# Reading a minibinder interface on Kbp, swap by swap

The target was the bacterial potassium binding protein Kbp: MSIIDFVKGAGEKIFKPGEARRETAIEKHLARYGITGISVEVDGDKATLTGVAKDTATREKAVLIAGNIEGIGSVDDRLRVAPQAAKPAAATGTAAAAPTGQAPKPAAAAPAAPVAATSASADTGEQWSSRTYTVKSGDTLSKIAKEMYGEASKYPQIFEANKPMLEDPDKIYPGQVLRIPPEE

The starting design was a 93-residue minibinder: DYYFDFKSKRGIELFYDIDESMKKYPGEEDYVEKLKKEIYKKYSKKEIELAFERFKKILDFQSERLPNDEDVKENKKNFKKVKKEWKKFIKNQ

Computed backbone of the complex, before any changes:
């Protein structure tokens, strides 16, 4: 769960004057980008997303699409990522459901103490893998790639990571928030 | 330029180098002049013109989305100035 900041005055204009239900407008907007099954609540300029995304990339893209709407200043990401069910872990009953990632604590199971939230080796599907970047005036994806990766030629990674919100690598605007995926 | 592809490594490098030539470097005007010479040596006049056309599209899009943003307005003014300076540079080569 995390709140991601966006620029309220920037973004796609999907709200009409007198819009009665911003939640429905945002859900339709997500559906136009092929993202469904996500519930939206709006309180002021904050959108809260709940539901299950099929993978981490879809979760991150959904948050960006919702947050890059004019009038939205933050997104509370409460999405979960669908689990990968192929492992024999399903055969170990509910115990497999509790421990995940690399930092399972066989420690004194006794404490309801702080869980392994500090487990640096745990890379679960519920954590963001990408950084975010707020576009500045005059930016291009190549300039951003040079800044974030050291190589302007890596801008296609940024473009692909922000599809389908980005239809054209040259059509980014100040205040737009992009995801910057880890380097390969 | 009949085959020039801004998605290619060559196109990406040109576009980045043109962008660098548009930055303001107080006290480092020799650097910008050297960069222009390197770009002109490596790329054709037509390729450079295409890069400026692409930048114009980018800046026009940003201005359409944020017409009242002062930084966006300033970037368009700077683009026009730099494009004019580049035309002079190319003519003097």
């Amino acid at each position: 769960m995390s709140i991601i900041d966006f620029v309220k005055g920037a973004g796609e204009k999907i709200f009409k004057p007198g819009e009665a239900r911003r939640e429905t407008a945002i859900e339709k907007h997500l559906a136009r980008y092929g993202i469904t099954g996500i519930s939206v609540e709006v309180d002021g300029d904050k959108a809260t997303l709940t539901g299950v995304a099929k993978d981490t990339a879809t979760r991150e893209k959904a948050v960006l699409i919702a947050g890059n709407i004019e009038g939205i200043g933050s997104v509370d990401d409460r999405l979960r990522v669908a689990p990968q069910a192929a492992k024999p872990a399903a055969a170990t009953g509910t115990a497999a459901a509790a421990p995940t990632g690399q930092a399972p604590k066989p420690a004194a199971a006794a404490p309801a103490a702080p869980v392994a939230a500090t487990s640096a080796s745990a890379d679960t599907g519920e954590q963001w893998s990408s950084r975010t970047y707020t576009v500045k005036s005059g930016d291009t994806l190549s300039k951003i790639a040079k800044e974030m990766y050291g190589e302007a030629s890596k801008y296609p990674q940024i473009f692909e990571a922000n599809k389908p919100m980005l239809e054209d690598p040259d059509k980014i605007y100040p205040g737009q928030v992009l995801r910057i995926p880890p380097e390969e | 330029d009949y085959y020039f592809d801004f998605k290619s490594k060559r196109g990406i490098e040109l576009f980045y180098d043109i962008d660098e030539s548009m930055k303001k470097y107080p006290g480092e005007e020799d650097y910008v002049e050297k960069l222009k010479k390197e770009i002109y040596k490596k790329y054709s006049k037509k390729e450079i013109e295409l890069a400026f056309e692409r930048f114009k599209k980018i800046l026009d899009f940003q201005s359409e989305r944020l017409p009242n943003d002062e930084d966006v307005k300033e970037n368009k003014k700077n683009f026009k100035k730099v494009k004019k300076e580049w035309k002079k540079f190319i003519k003097n080569q």

The site lay mostly on Kbp's loops. Binder helix 1 rested against target T140, K146, A152, S153 and Y155. Helix 3 ran along target D170 to P174 and reached G138 to T140, while helix 4 hydrogen-bonded to target S137.

All structures and outcomes here were computed, with nothing measured in an assay. Every swap was made in the binder, and each mutant was built on and compared with the incumbent, the best design so far.

## 1. Y16E+Q62S

Once Y16E+Q62S was made, the predicted interaction was severely undermined. Binder Y16 had lain against target K146 and A152, and binder Q62 had hydrogen-bonded to the target backbone at G138, D139 and I172. The mutant could not be placed reliably. Serine may have been too short to reach that backbone, and glutamate lacked a ring to pack with, but their effects could not be separated.

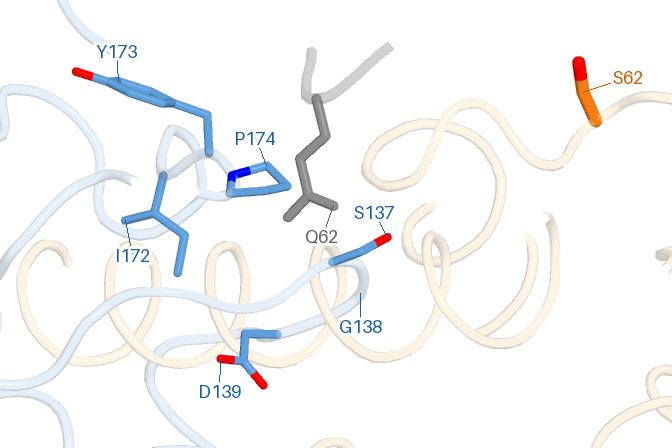
Q62S is overlaid on the earlier pose near target G138, D139 and I172, with the old side chain gray, the new one orange and target residues blue. Dashes in these pictures mark polar contacts in a single prediction; the discussion ignores those that don't recur across predictions.

## 2. K23Y+L66Y

The binder received K23Y+L66Y, and the outcome was a steep decline in predicted binding. Both were loop positions: K23 had only grazed target K143, while L66 had rested on target P174. No dependable pose emerged. A bulky ring may have fitted poorly beside that proline, though either tyrosine could have been responsible.

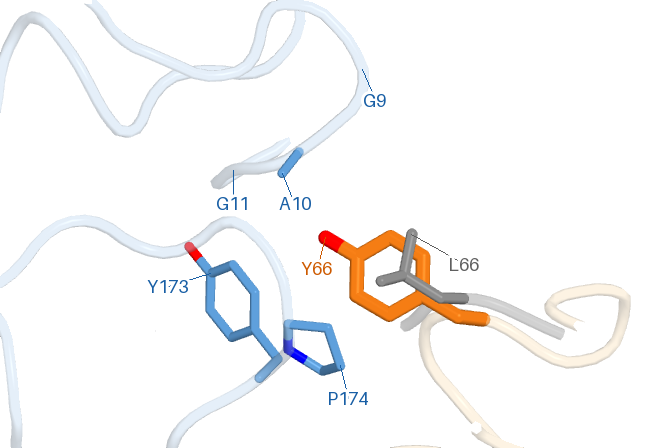
L66Y is shown near target G11, Y173 and P174.

## 3. F15L+D19Q

For the binder carrying F15L+D19Q, modelled association was favored over the incumbent. Leucine kept the phenylalanine's contact with target T140. Where D19 had merely brushed target T140 and K143, Q19 settled against both and hydrogen-bonded to T140 and the G138 backbone. A longer, neutral amide that can donate hydrogen bonds plausibly suited this loop, although neither swap was tested alone. Both were carried forward.

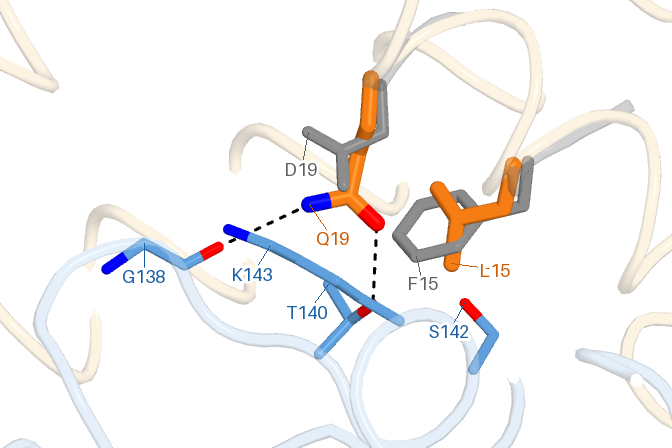
F15L and D19Q are shown with target G138, T140, S142 and K143.

## 4. R54L

R54L appeared to leave predicted affinity far lower. Binder R54 had leaned on target D170 and formed a salt bridge with it, and with leucine there the binder had no trustworthy placement. Since this swap came alone, it suggested that a hydrophobic side chain could not substitute for the long, positively charged one.

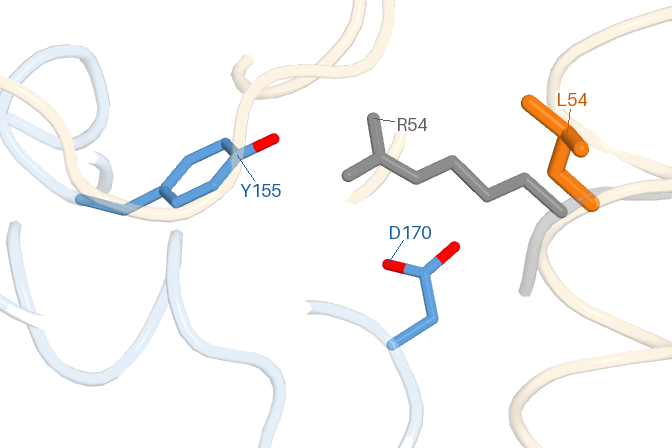
R54L is overlaid on the earlier pose beside target Y155 and D170.

## 5. R54Y+F61Y

With R54Y+F61Y in place, the computed interaction was greatly weakened. Binder F61 had covered target K171, I172 and Y173, but the mutant's pose was too uncertain to show what tyrosine did there. Losing the salt bridge to target D170 could have been enough, as R54L suggested, so the result said little about F61Y.

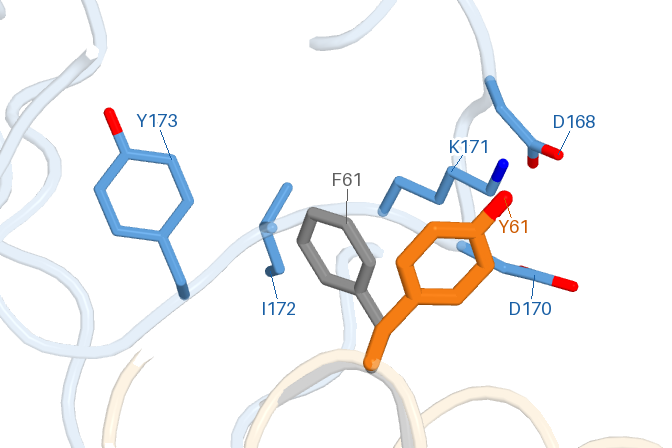
F61Y is overlaid on the earlier pose near target K171, I172 and Y173.

## 6. K9N

The next swap was K9N, and predicted binding declined. In helix 1, K9 had touched target S153. The mutant adopted a different pose, with N9 just skimming target T140 and D170. Lysine's length or charge may have helped orient the binder, though the contacts did not establish why it moved.

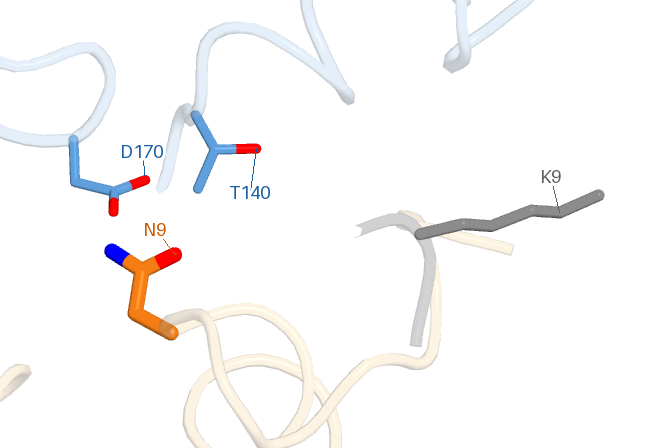
K9N is shown near target T140 and D170, with the old binder laid onto the new pose.

## 7. Q19D+Q62W

For the Q19D+Q62W mutant, predicted association was strongly disfavored. Both glutamines had hydrogen-bonded to the target loop around G138, and without them no reliable pose was found. The starting design had docked with D19, which cast more suspicion on the large tryptophan without isolating its effect.

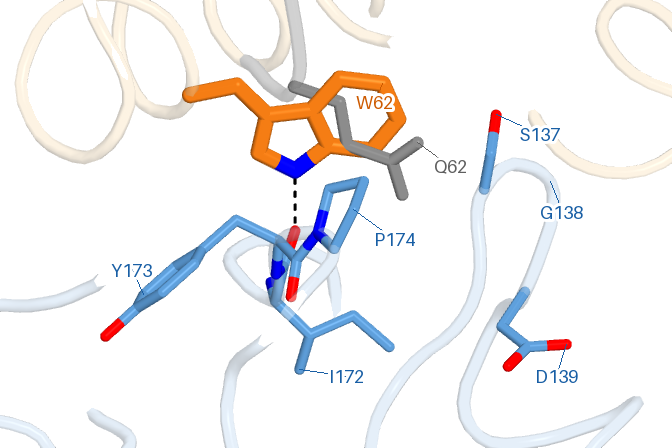
Q62W is shown among target G138, D139, I172 and P174.

## 8. Q62Y+V72L

It seemed that Q62Y+V72L left expected affinity much lower. The mutant's placement was unresolved. Binder V72, in helix 4, had bonded to target S137 through its backbone, which leucine could in principle also do. Tyrosine could hardly reproduce the hydrogen bonding of the Q62 amide, making it the likelier, but unproven, cause.

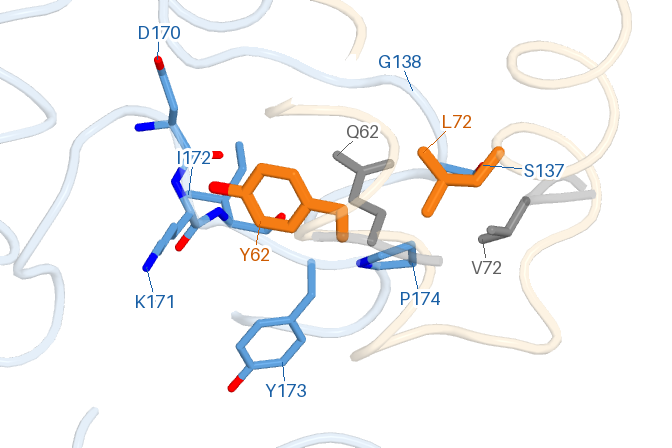
Q62Y and V72L are overlaid on the earlier pose near target S137, G138, I172 and P174.

## 9. I12L+I58H

Once I12L+I58H was introduced, the modelled interaction was badly undermined. Binder I12 had sat against target A152, S153 and Y155, and binder I58 against target T140 and D170. No credible pose remained. A polar histidine ring may have disrupted the packing of helix 3, though leucine's different branching could also have mattered.

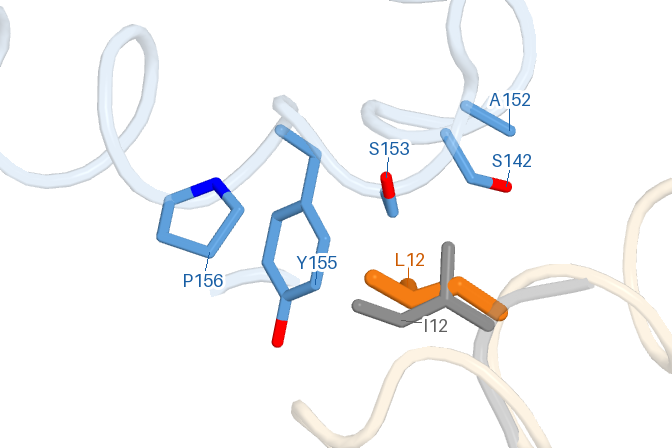
I12L is shown beside target A152, S153 and Y155.

## 10. I12K+Q19N

The binder was given I12K+Q19N, and predicted binding fell sharply. The new contacts could not be read with confidence. Lysine put a long, charged chain where isoleucine had met target Y155, while asparagine shortened the amide that had reached target G138 and T140. Either might have spoiled the fit of helix 1.

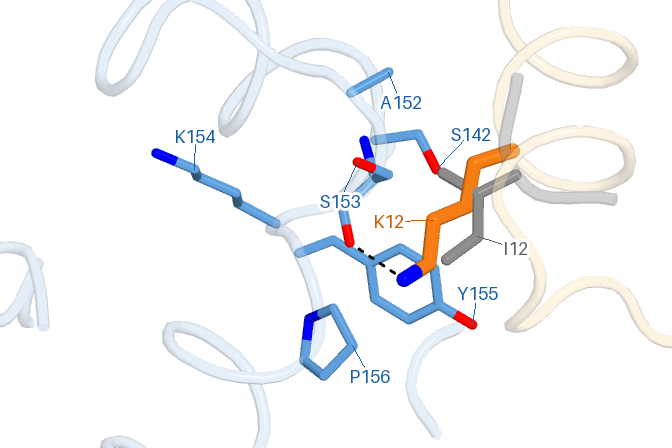
I12K is shown with target A152, S153, K154 and Y155.

## 11. E33K+F61Y

With E33K+F61Y, computed association was favored over the incumbent. Position 33, in binder helix 2, had no consistent target contact before or after, and Y61 covered target K171, I172 and Y173 just as F61 had. The contacts therefore did not explain the gain. They did show that tyrosine could fit, pointing further toward R54Y as the trouble in mutant 5. Both swaps were kept.

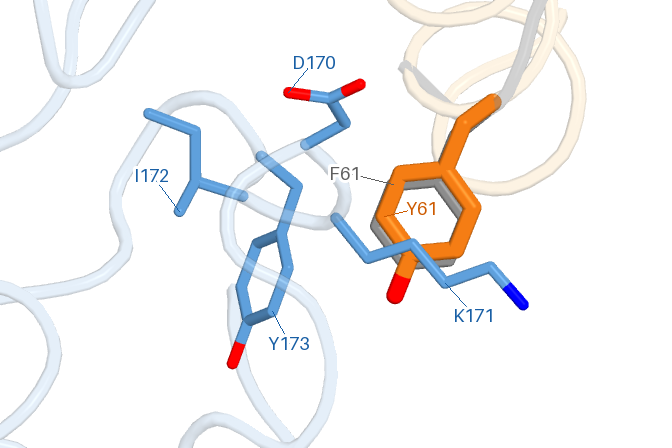
F61Y is shown against target K171, I172 and Y173.

## 12. I12Y+Q62H

I12Y+Q62H appeared to leave modelled affinity lower. Binder Y12 kept contact with target Y155 and gained hydrogen bonds to target S142 and D170, but lost A152 and S153. Binder H62 still bonded to the target backbone at G138 and I172, but no longer at D139. Histidine may have been only a partial mimic of glutamine, or tyrosine too bulky. New hydrogen bonds did not guarantee a better prediction.

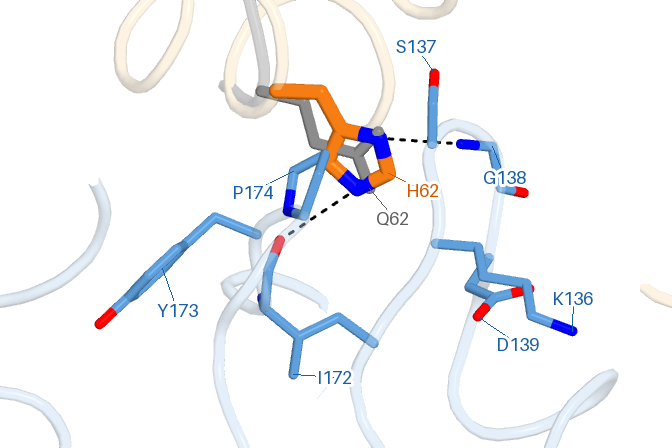
Q62H is shown with target G138, D139, I172 and P174.

## 13. R54H+Y61Q

After R54H+Y61Q, the predicted interaction was drastically weakened, and no pose could be trusted. Histidine, shorter than arginine and mostly neutral, was unlikely to preserve the salt bridge to target D170. Glutamine removed the ring that had spanned target K171 to Y173. Both losses on helix 3 may have contributed.

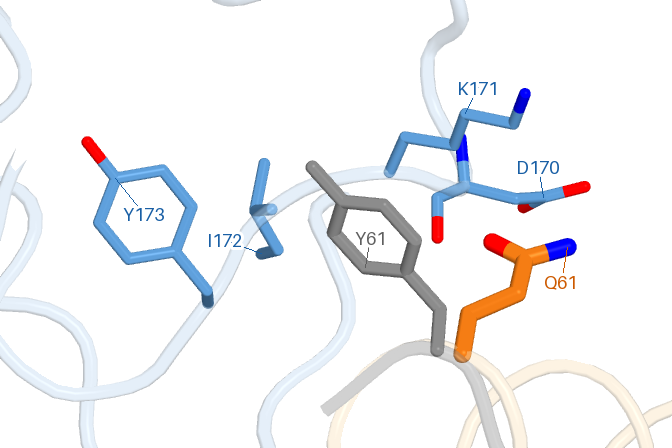
Y61Q is shown near target D170, K171, I172 and Y173.

## 14. R65K+N75T

The swaps R65K+N75T brought a large decline in computed binding. Binder K65 still touched target Y173 but lacked arginine's hydrogen bond to the backbone of target G11. Binder T75 kept a hydrogen bond to target S137 but lost asparagine's packing there. The pose shifted, and binder L15 and Q19 no longer rested on target T140. Seemingly conservative swaps had apparently unsettled another helix.

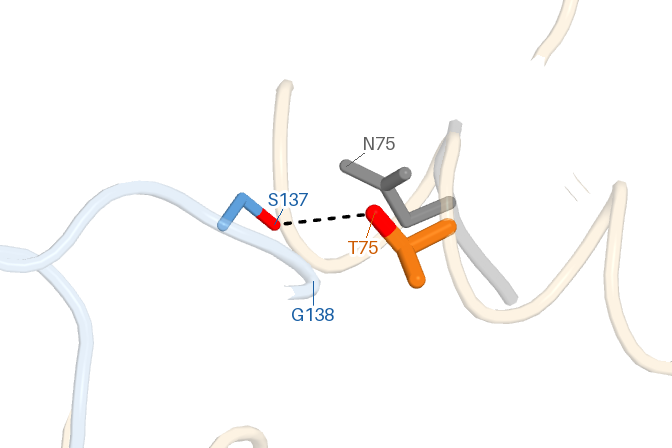
N75T is shown beside target S137 and G138.

## 15. I12A

For the binder carrying I12A, predicted association was favored over the incumbent. Alanine kept contact with target Y155 while giving up A152 and S153, and the backbone of binder K7 gained a hydrogen bond to Y155. A smaller side chain may have let this end of the binder sit closer. That fitted the poor results with leucine, lysine and tyrosine, though each had come with another swap. I12A was kept.

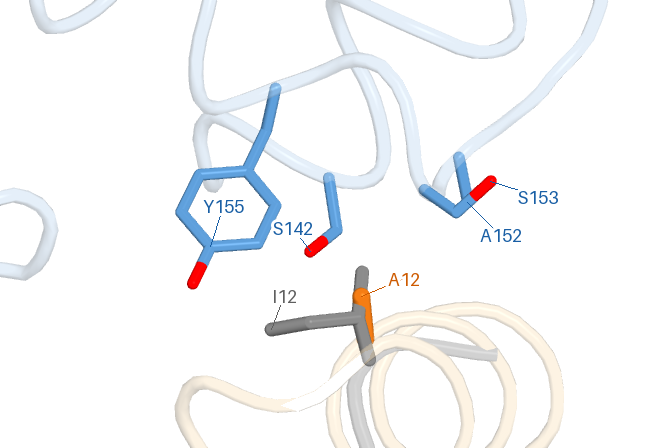
I12A is shown with target S142, A152, S153 and Y155.

## What Kbp wanted from a binder

The best design carried I12A+F15L+D19Q+E33K+F61Y and was predicted to bind far better than the start.

Its sequence was: DYYFDFKSKRGAELLYDIQESMKKYPGEEDYVKKLKKEIYKKYSKKEIELAFERFKKILDYQSERLPNDEDVKENKKNFKKVKKEWKKFIKNQ

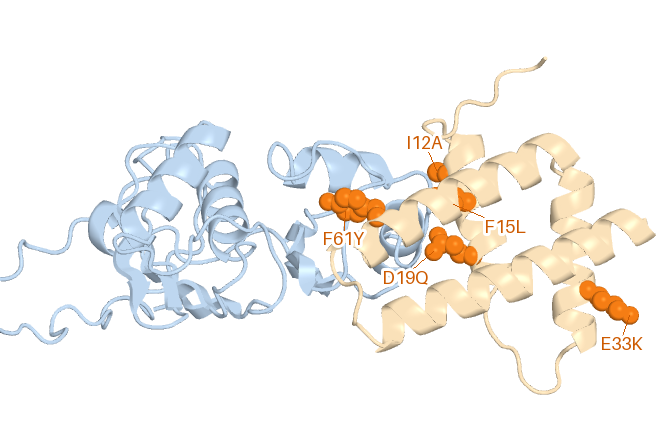
The final complex is shown with Kbp pale blue, the binder pale orange and side chains changed from the start as orange spheres.

On binder helix 3, the predictions favored arginine at 54 to pair with target D170, and glutamine at 62 to bond with the target's loop backbone. Around these they favored hydrophobic I58, an aromatic ring at 61 over target K171 to Y173, and R65 reaching target G11. Only position 54 among them was tested alone.

On helix 1, they favored a small residue at 12 beside target Y155 and lysine at 9 by target S153. Paired swaps also supported binder Y16 against target K146, L15 and Q19 at target T140, L66 on target P174, and helix 4's N75 at target S137.

The predictions argued against removing the charge at 54, replacing the amide at 62, or keeping bulk at 12. They also urged caution with shorter lookalikes at 19, 65 and 75, where reach and shape probably mattered as much as polarity.